# A nanobody against receptor-type tyrosine-protein phosphatase beta

The target is a fibronectin type-III domain of human receptor-type tyrosine-protein phosphatase beta.

Target sequence: KVANLEANNNGRMRSLVVSWSPPAGDWEQYRILLFNDSVVLLNITVGKEETQYVMDDTGLVPGRQYEVEVIVESGNLKNSERCQGRTVPLAVL

Starting nanobody, numbered sequentially like the target: DVQLQESGGGLVQAGGSLRLSCAASGSLSDYQIVGWWRQAPGKEREFVARIDNNGQELLADSVKGRFTISIDSAENTLALQMNRLKPEDTAVYYCFAHRRDGYWGQGTQVTVSS

Computed backbone of the complex, before any changes:
């Protein structure tokens, strides 16, 4: 599974930067899932050389908490890790 | 890198339908996310709908049940079917494709008259 999985808003209301460290061993690719209240909102595949994915322009809502899962895939073998991230809320008024 | 061109916009009465298309010069399947945003006069750009590269769809709550997003892989086009249109749907609609950077089309005007 990946290490150091984080989802950071970097001061942004509609963006999360998902970052991780590669797993040990051999793998083929990563799958990234985004959840809100256990509902899958995003399901993307990215290459094995990537250690980051920027989620902007993807319909994120300000001030909302999301769960992120990064799955390491090798054929039918899968290992995953999860973290949480929250976007910056809209100003009240 | 991909060039995107929207078509299908126009003037329609409330309750009517339009189908927008986005033609791409490069393969849409190479991008993690493709979709539609819109911008009404005096407002910031608003998310409408997207599909990711594993087929997961998301539509904004304001259009859910009325709009449908789809990809035609054979034609390499992204479509937005808009039904039961309302005056508040009036905007310039932009196609986008995202991998590391986002690519936007020029926009197509949709005007819904009451």
């Amino acid at each position: 599974k990946v290490a150091n999985l984080e989802a950071n808003n970097n001061g942004r209301m509609r963006s999360l930067v998902v970052s991780w460290s590669p797993p040990a061993g051999d793998w083929e690719q990563y799958r990234i899932l985004l959840f809100n209240d256990s509902v899958v909102l995003l399901n993307i595949t990215v290459g094995k050389e990537e250690t980051q994915y920027v989620m902007d322009d993807t319909g994120l809502v300000p001030g909302r908490q999301y769960e992120v899962e990064v799955i390491v895939e090798s054929g039918n073998l899968k290992n995953s890790e999860r973290c949480q991230g929250r976007t910056v809320p809209l100003a009240v008024l | 890198d991909v060039q995107l061109q929207e078509s299908g916009g126009g003037l329609v009465q409330a309750g009517g339908s339009l189908r927008l298309s986005c033609a791409a010069s490069g393969s849409l399947s190479d991008y993690q996310i493709v979709g539609w945003w819109r911008q009404a006069p005096g407002k910031e750009r608003e998310f409408v709908a997207r599909i990711d590269n594993n087929g997961q769809e998301l539509l904004a709550d304001s259009v859910k049940g009325r709009f449908t997003i789809s990809i035609d892989s054979a034609e390499n086009t992204l479509a937005l079917q808009m039904n039961r249109l309302k005056p508040e749907d009036t905007a310039v609609y932009y196609c986008f494709a995202h991998r590391r950077d986002g690519y936007w089309g020029q926009g197509t005007q949709v005007t819904v008259s009451s």

All structures and binding outcomes here are computed predictions, and none has been measured in an assay.

## Ile33Leu, Asp52Glu, Gln56Asp and Arg99His

The binder's Ile33, in CDR1, rests on target Leu42 and Thr58. In CDR2, Asp52 and Gln56 line the target strand from Val40 to Ile44 and hydrogen-bond to its backbone, while Arg99 in CDR3 has no lasting contact. Do these four mutations bring a gain, a loss or no change?

A large predicted loss. The variant cannot be placed reliably, and no single mutation can be blamed.

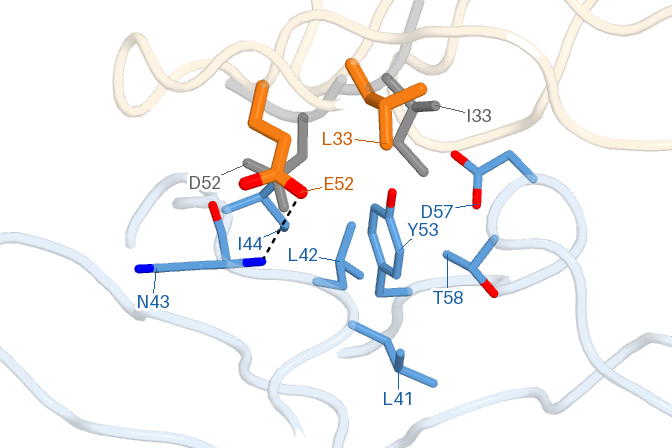
Asp52Glu and Ile33Leu near target Leu42, Asn43 and Thr58, with old side chains gray, new ones orange and target residues blue. The close-ups each come from a single predicted structure, whose polar contacts are dashed; the description keeps to bonds found in a majority of the models.

## Asn54Tyr

The binder's Asn54, in CDR2, hydrogen-bonds to target Arg31, Asn43 and Thr45. Would tyrosine here bind more tightly or more loosely than the current lead, still the starting design?

More loosely, by prediction, with no dependable pose. A bulky ring probably cannot reproduce the small amide's hydrogen bonds.

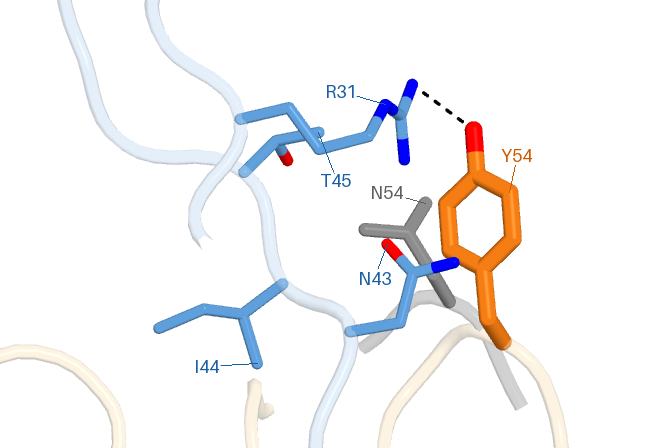
Asn54Tyr beside target Arg31, Asn43 and Thr45.

## Ile33Met and Asp52Ser

The binder's Ile33 touches target Leu42 and Thr58, and Asp52 lies along target Leu42 to Ile44. Are methionine and serine favourable replacements?

No, the pair is predicted to be strongly unfavourable, and the pose is uncertain. Either a more flexible residue at 33 or a shorter one at 52 could loosen the fit.

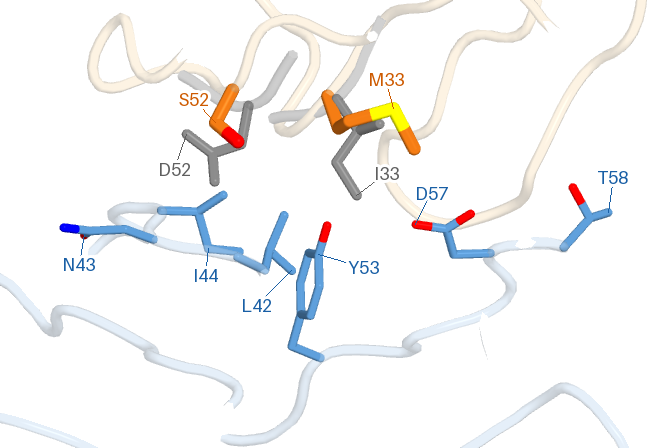
Asp52Ser and Ile33Met near target Leu42, Asn43 and Thr58.

## Asp52Glu and Asn54Leu

The binder's Asp52 and Asn54 both hydrogen-bond to the backbone of target Asn43. Does lengthening one and making the other hydrophobic weaken binding?

Yes, predicted binding is much weaker, with no settled pose. Leucine's side chain cannot form hydrogen bonds, though the longer glutamate may also contribute.

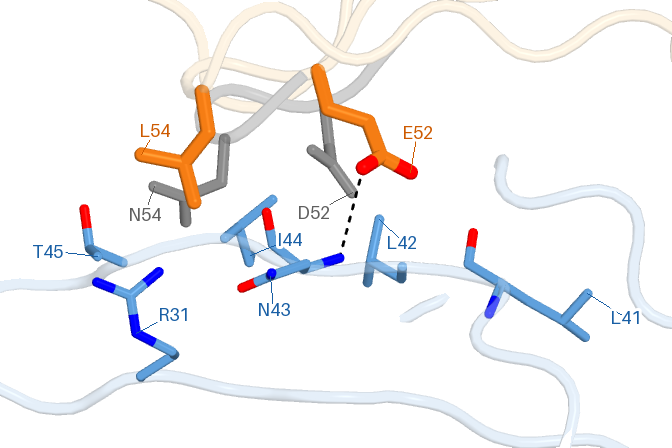
Asn54Leu and Asp52Glu near target Arg31, Asn43 and Thr45.

## Asn53Leu and Asn54Gly

The binder's Asn53 leans on target Ile44 and bonds to the Thr45 backbone, next to Asn54 and its polar network. Gain, loss or no change from replacing both?

A large computed loss, and the placement is unreliable. Removing both amides plausibly leaves this CDR2 turn with little to grip the strand.

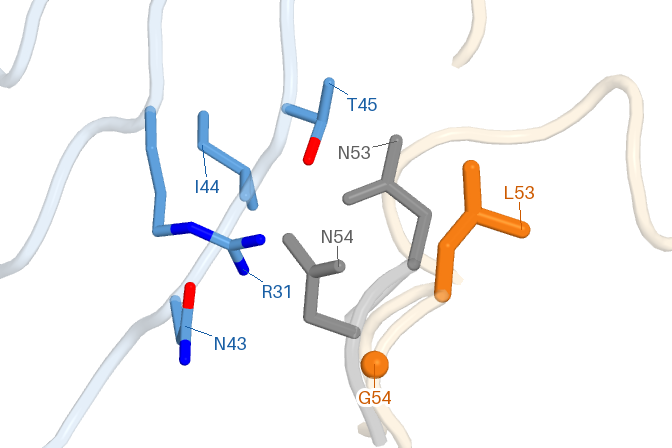
Asn54Gly and Asn53Leu laid onto the earlier pose, near target Arg31, Ile44 and Thr45.

## Arg50Asn

The binder's Arg50, in CDR2, lies against target Leu42 and hydrogen-bonds to the backbones of Leu41 and Thr58, bridging a strand and a loop. Is binding tighter or looser with asparagine?

It is predicted to be far looser, without a trustworthy pose. Asparagine is polar but probably too short to span both sites.

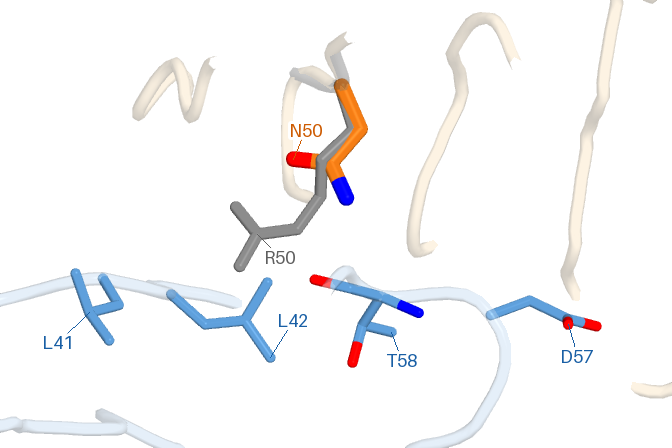
Arg50Asn laid onto the earlier pose, near target Leu41, Leu42 and Thr58.

## Arg50Ala

Take the same binder arginine, linking target Leu41 and Thr58. Is trimming it to alanine favourable?

No, it is modelled as highly unfavourable, again without a clear pose. Both replacements point to a need for arginine's reach and hydrogen-bond donors.

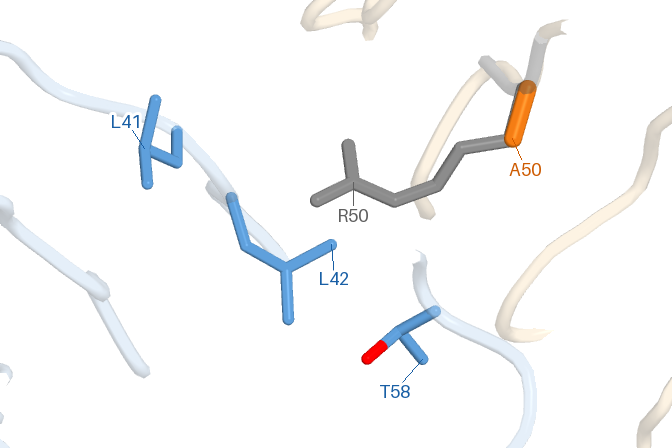
Arg50Ala laid onto the earlier pose, near target Leu41, Leu42 and Thr58.

## Gln32His and His98Lys

The binder's Gln32, in CDR1, sits against target Ile44, Val46 and Tyr53. His98, in CDR3, only grazes target Tyr53 and Val54. Does this pair make a weaker binder?

No, a stronger one by prediction, and it becomes the current lead. His32 keeps the packing and adds a hydrogen bond to target Tyr53. Lys98 rests on target Tyr53 and Thr58, bonds to the Val54 backbone and forms a salt bridge with Asp56. The binder's Arg99 backbone also bonds to Tyr53. A long, positive side chain seems suited to reaching this acidic loop, but this round cannot separate the two mutations.

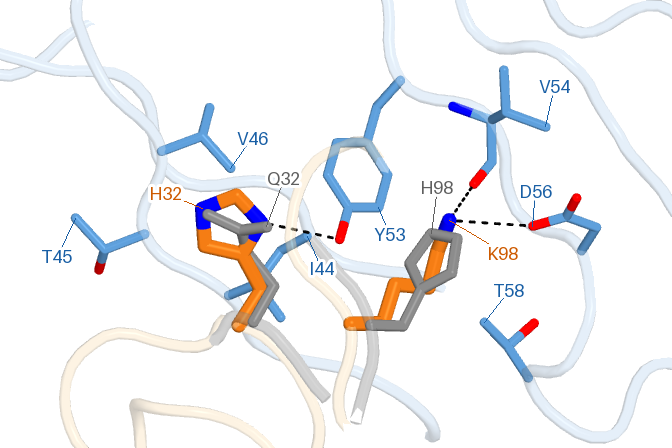
Gln32His and His98Lys near target Ile44, Tyr53, Val54 and Asp56.

## Asn54Asp

The binder's Asn54 hydrogen-bonds to target Asn43, Thr45 and the positively charged Arg31. Does aspartate bring a gain, a loss or no change?

A large predicted loss. Asp54 forms a salt bridge with target Arg31 and keeps a bond to Asn43, but those to Thr45 and the Asn43 backbone vanish, as does the link from binder Arg99 to target Tyr53. Aspartate matches asparagine in size but lacks its side-chain donor, which likely matters more than charge pairing.

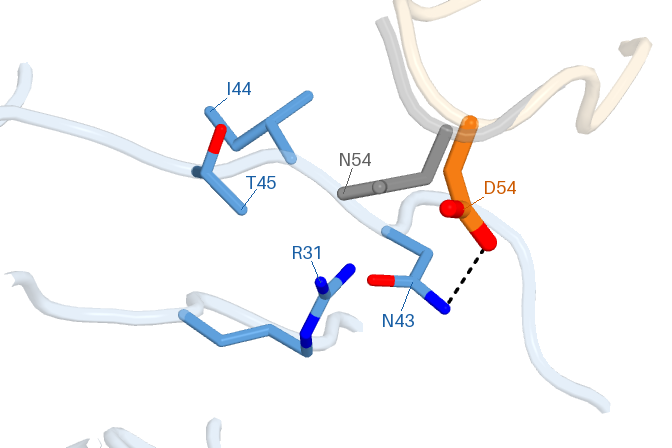
Asn54Asp beside target Arg31, Asn43 and Thr45.

## Gln56Leu

The binder's Gln56 touches target Val40 and Leu42 and hydrogen-bonds to the Val40 backbone. Would leucine bind more tightly or more loosely?

More tightly, the prediction says, so this is now the current lead. Leu56 gives up the hydrogen bond but lies along target Val40, Leu41, Leu42 and Asn43. Covering this mostly hydrophobic stretch is apparently worth more.

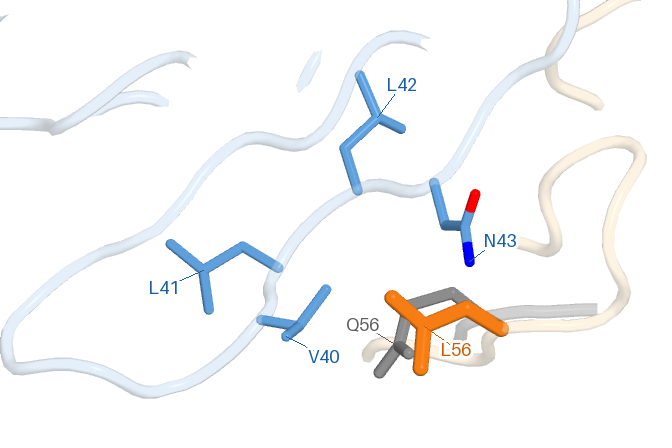
Gln56Leu beside target Val40 to Asn43.

## Ile33Val

In the current lead, the binder's Ile33 rests on target Leu42. Is valine, one carbon smaller, a favourable change?

No, it is predicted to be unfavourable. Val33 merely brushes target Leu42, Ile44 and Tyr53. Binder Arg50 gains contact with target Thr58, but binder Trp37, Arg99 and Trp104 each lose a contact. Isoleucine probably fills this space more snugly.

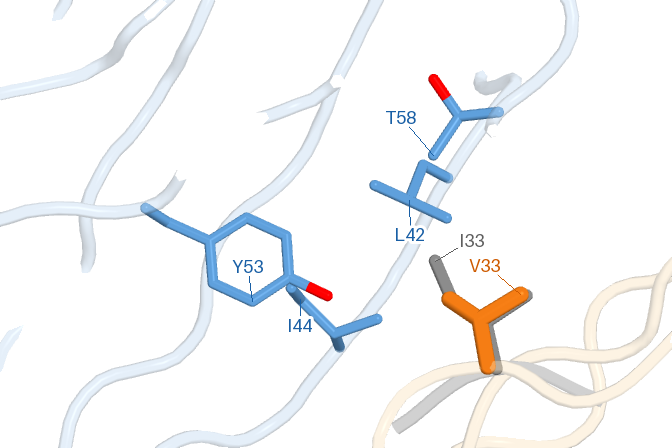
Ile33Val near target Leu42, Ile44 and Tyr53.

## Asp30Arg, Gly55Arg, Leu58Val and Gly102Thr

The binder's Leu58, in CDR2, touches target Leu41. Asp30 in CDR1, Gly55 in CDR2 and Gly102 in CDR3 have no persistent contacts. Do these mutations weaken binding?

No, predicted binding strengthens, and all four enter the current lead. Neither arginine engages the target steadily, and Val58 still touches Leu41. Thr102 sits against target Asp57 and hydrogen-bonds to it. Binder Trp37 trades contact with target Thr58 for a bond to the Asp57 backbone, while binder Arg50 and Asp52 leave Leu42. Thr102 offers a plausible explanation, but the credit belongs to the set.

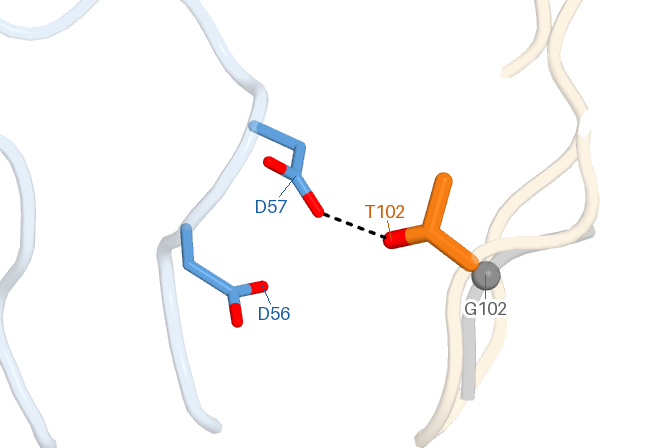
Gly102Thr beside target Asp56 and Asp57.

## Thr102Val

The binder's Thr102 packs and hydrogen-bonds with target Asp57. Valine has a similar shape without the hydroxyl, so is it a gain, a loss or no change?

A predicted loss. Val102 keeps the packing but not the hydrogen bond, which suggests that the hydroxyl itself helps beside this acidic residue.

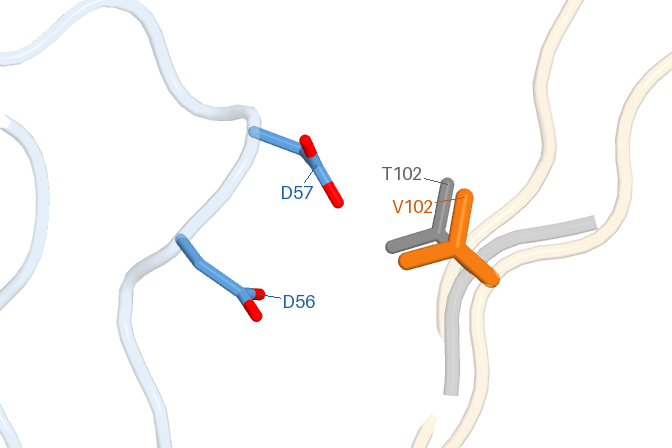
Thr102Val beside target Asp56 and Asp57.

## Arg50Ile and Asp52Asn

The binder's Arg50 bridges the backbones of target Leu41 and Thr58, and Asp52 bonds to that of Asn43. Does this pair tighten or loosen binding?

It loosens predicted binding greatly. Asn52 keeps the backbone bond and adds contact with target Leu42, but Ile50 hardly reaches Leu41 and Leu42. Binder Trp37 also loses its bond to target Asp57. Given the earlier single mutations, losing Arg50 is the likelier cause.

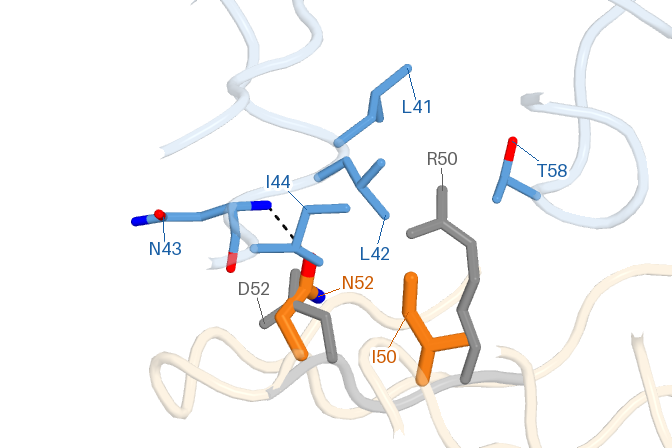
Asp52Asn and Arg50Ile near target Leu41, Asn43 and Thr58.

## Asn54Phe and Leu56Pro

The binder's Asn54 bonds to target Arg31, Asn43 and Thr45, while Leu56 covers Val40 to Asn43. Are phenylalanine and proline favourable here?

No, they are computed to be very unfavourable, and no convincing pose emerges. Phenylalanine removes the amide, and proline may distort CDR2.

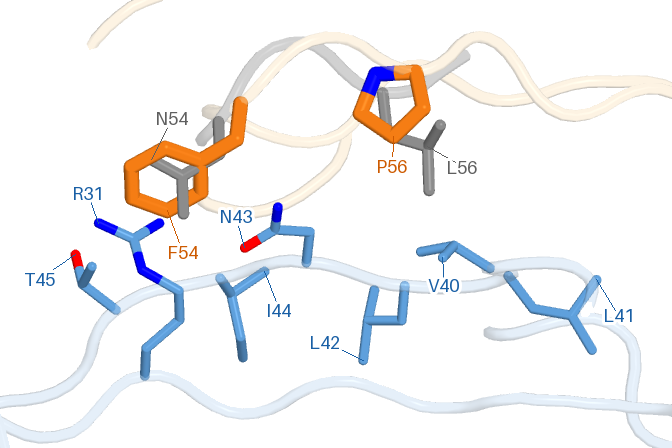
Asn54Phe and Leu56Pro near target Arg31 and Val40 to Thr45.

## Phe96Arg

The binder's Phe96, at the base of CDR3, now only skims target Asp57. Does arginine make a weaker binder?

Yes, much weaker by prediction, although Arg96 forms salt bridges with target Asp56 and Asp57. Binder Lys98 loses contact with target Thr58, and binder Arg99 and Thr102 lose their bonds to Tyr53 and Asp57. Arginine may displace its neighbours, or phenylalanine may be needed to support the loop.

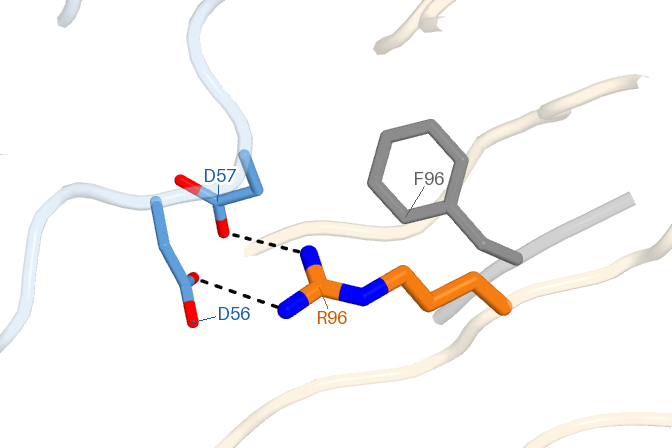
Phe96Arg beside target Asp56 and Asp57.

## Arg50Phe, Lys98Leu, Arg99Met and Thr102Met

The binder's Arg50 holds target Leu41 and Thr58, Lys98 pairs with Asp56, the Arg99 backbone bonds to Tyr53, and Thr102 bonds to Asp57. Gain, loss or no change from making all four hydrophobic?

A large predicted loss, with the pose left in doubt. Several polar anchors are removed together, so their individual costs are unknown.

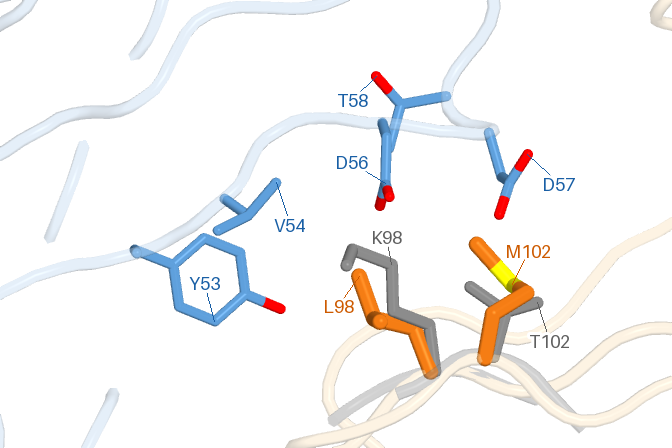
Lys98Leu and Thr102Met laid onto the earlier pose, near target Tyr53, Asp56 and Asp57.

## What the target wants

The best design carries Asp30Arg, Gln32His, Gly55Arg, Gln56Leu, Leu58Val, His98Lys and Gly102Thr. It has a confidently modelled interface and is predicted to bind far better than the start.

Its sequence: DVQLQESGGGLVQAGGSLRLSCAASGSLSRYHIVGWWRQAPGKEREFVARIDNNRLEVLADSVKGRFTISIDSAENTLALQMNRLKPEDTAVYYCFAKRRDTYWGQGTQVTVSS

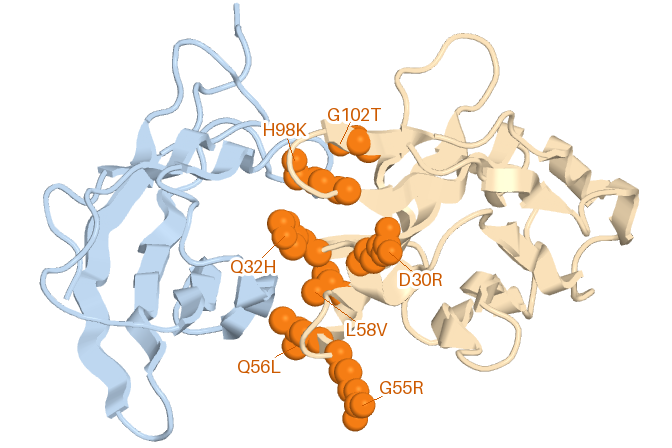
The final complex, with the target pale blue, the binder pale orange and side chains that differ from the start as orange spheres.

Along the target strand from Val40 to Val46, the predictions favor precise hydrogen bonding with hydrophobic packing alongside. Binder position 50 needs arginine's reach to two backbone sites, and 54 needs asparagine's small amide. Leucine suits 56, and isoleucine beats valine at 33. Asp52 and Asn53 also bond to this strand, though neither was changed alone.

Around target Tyr53 and the acidic Asp56 and Asp57, the predictions favor well-placed donors: binder His32 and Lys98, tested as a pair, and a hydroxyl at 102. The binder's framework residues Trp37, Phe47 and Trp104 lie against the same loop, while binder Glu44 and Arg100 form salt bridges with target Arg14 and Glu50, respectively.

The predictions argue against making polar anchors hydrophobic at 50, 54 or 102, and against adding a charge simply because an opposite one is nearby. At binder positions 54 and 96, new salt bridges come with lost hydrogen bonds and much weaker predicted binding.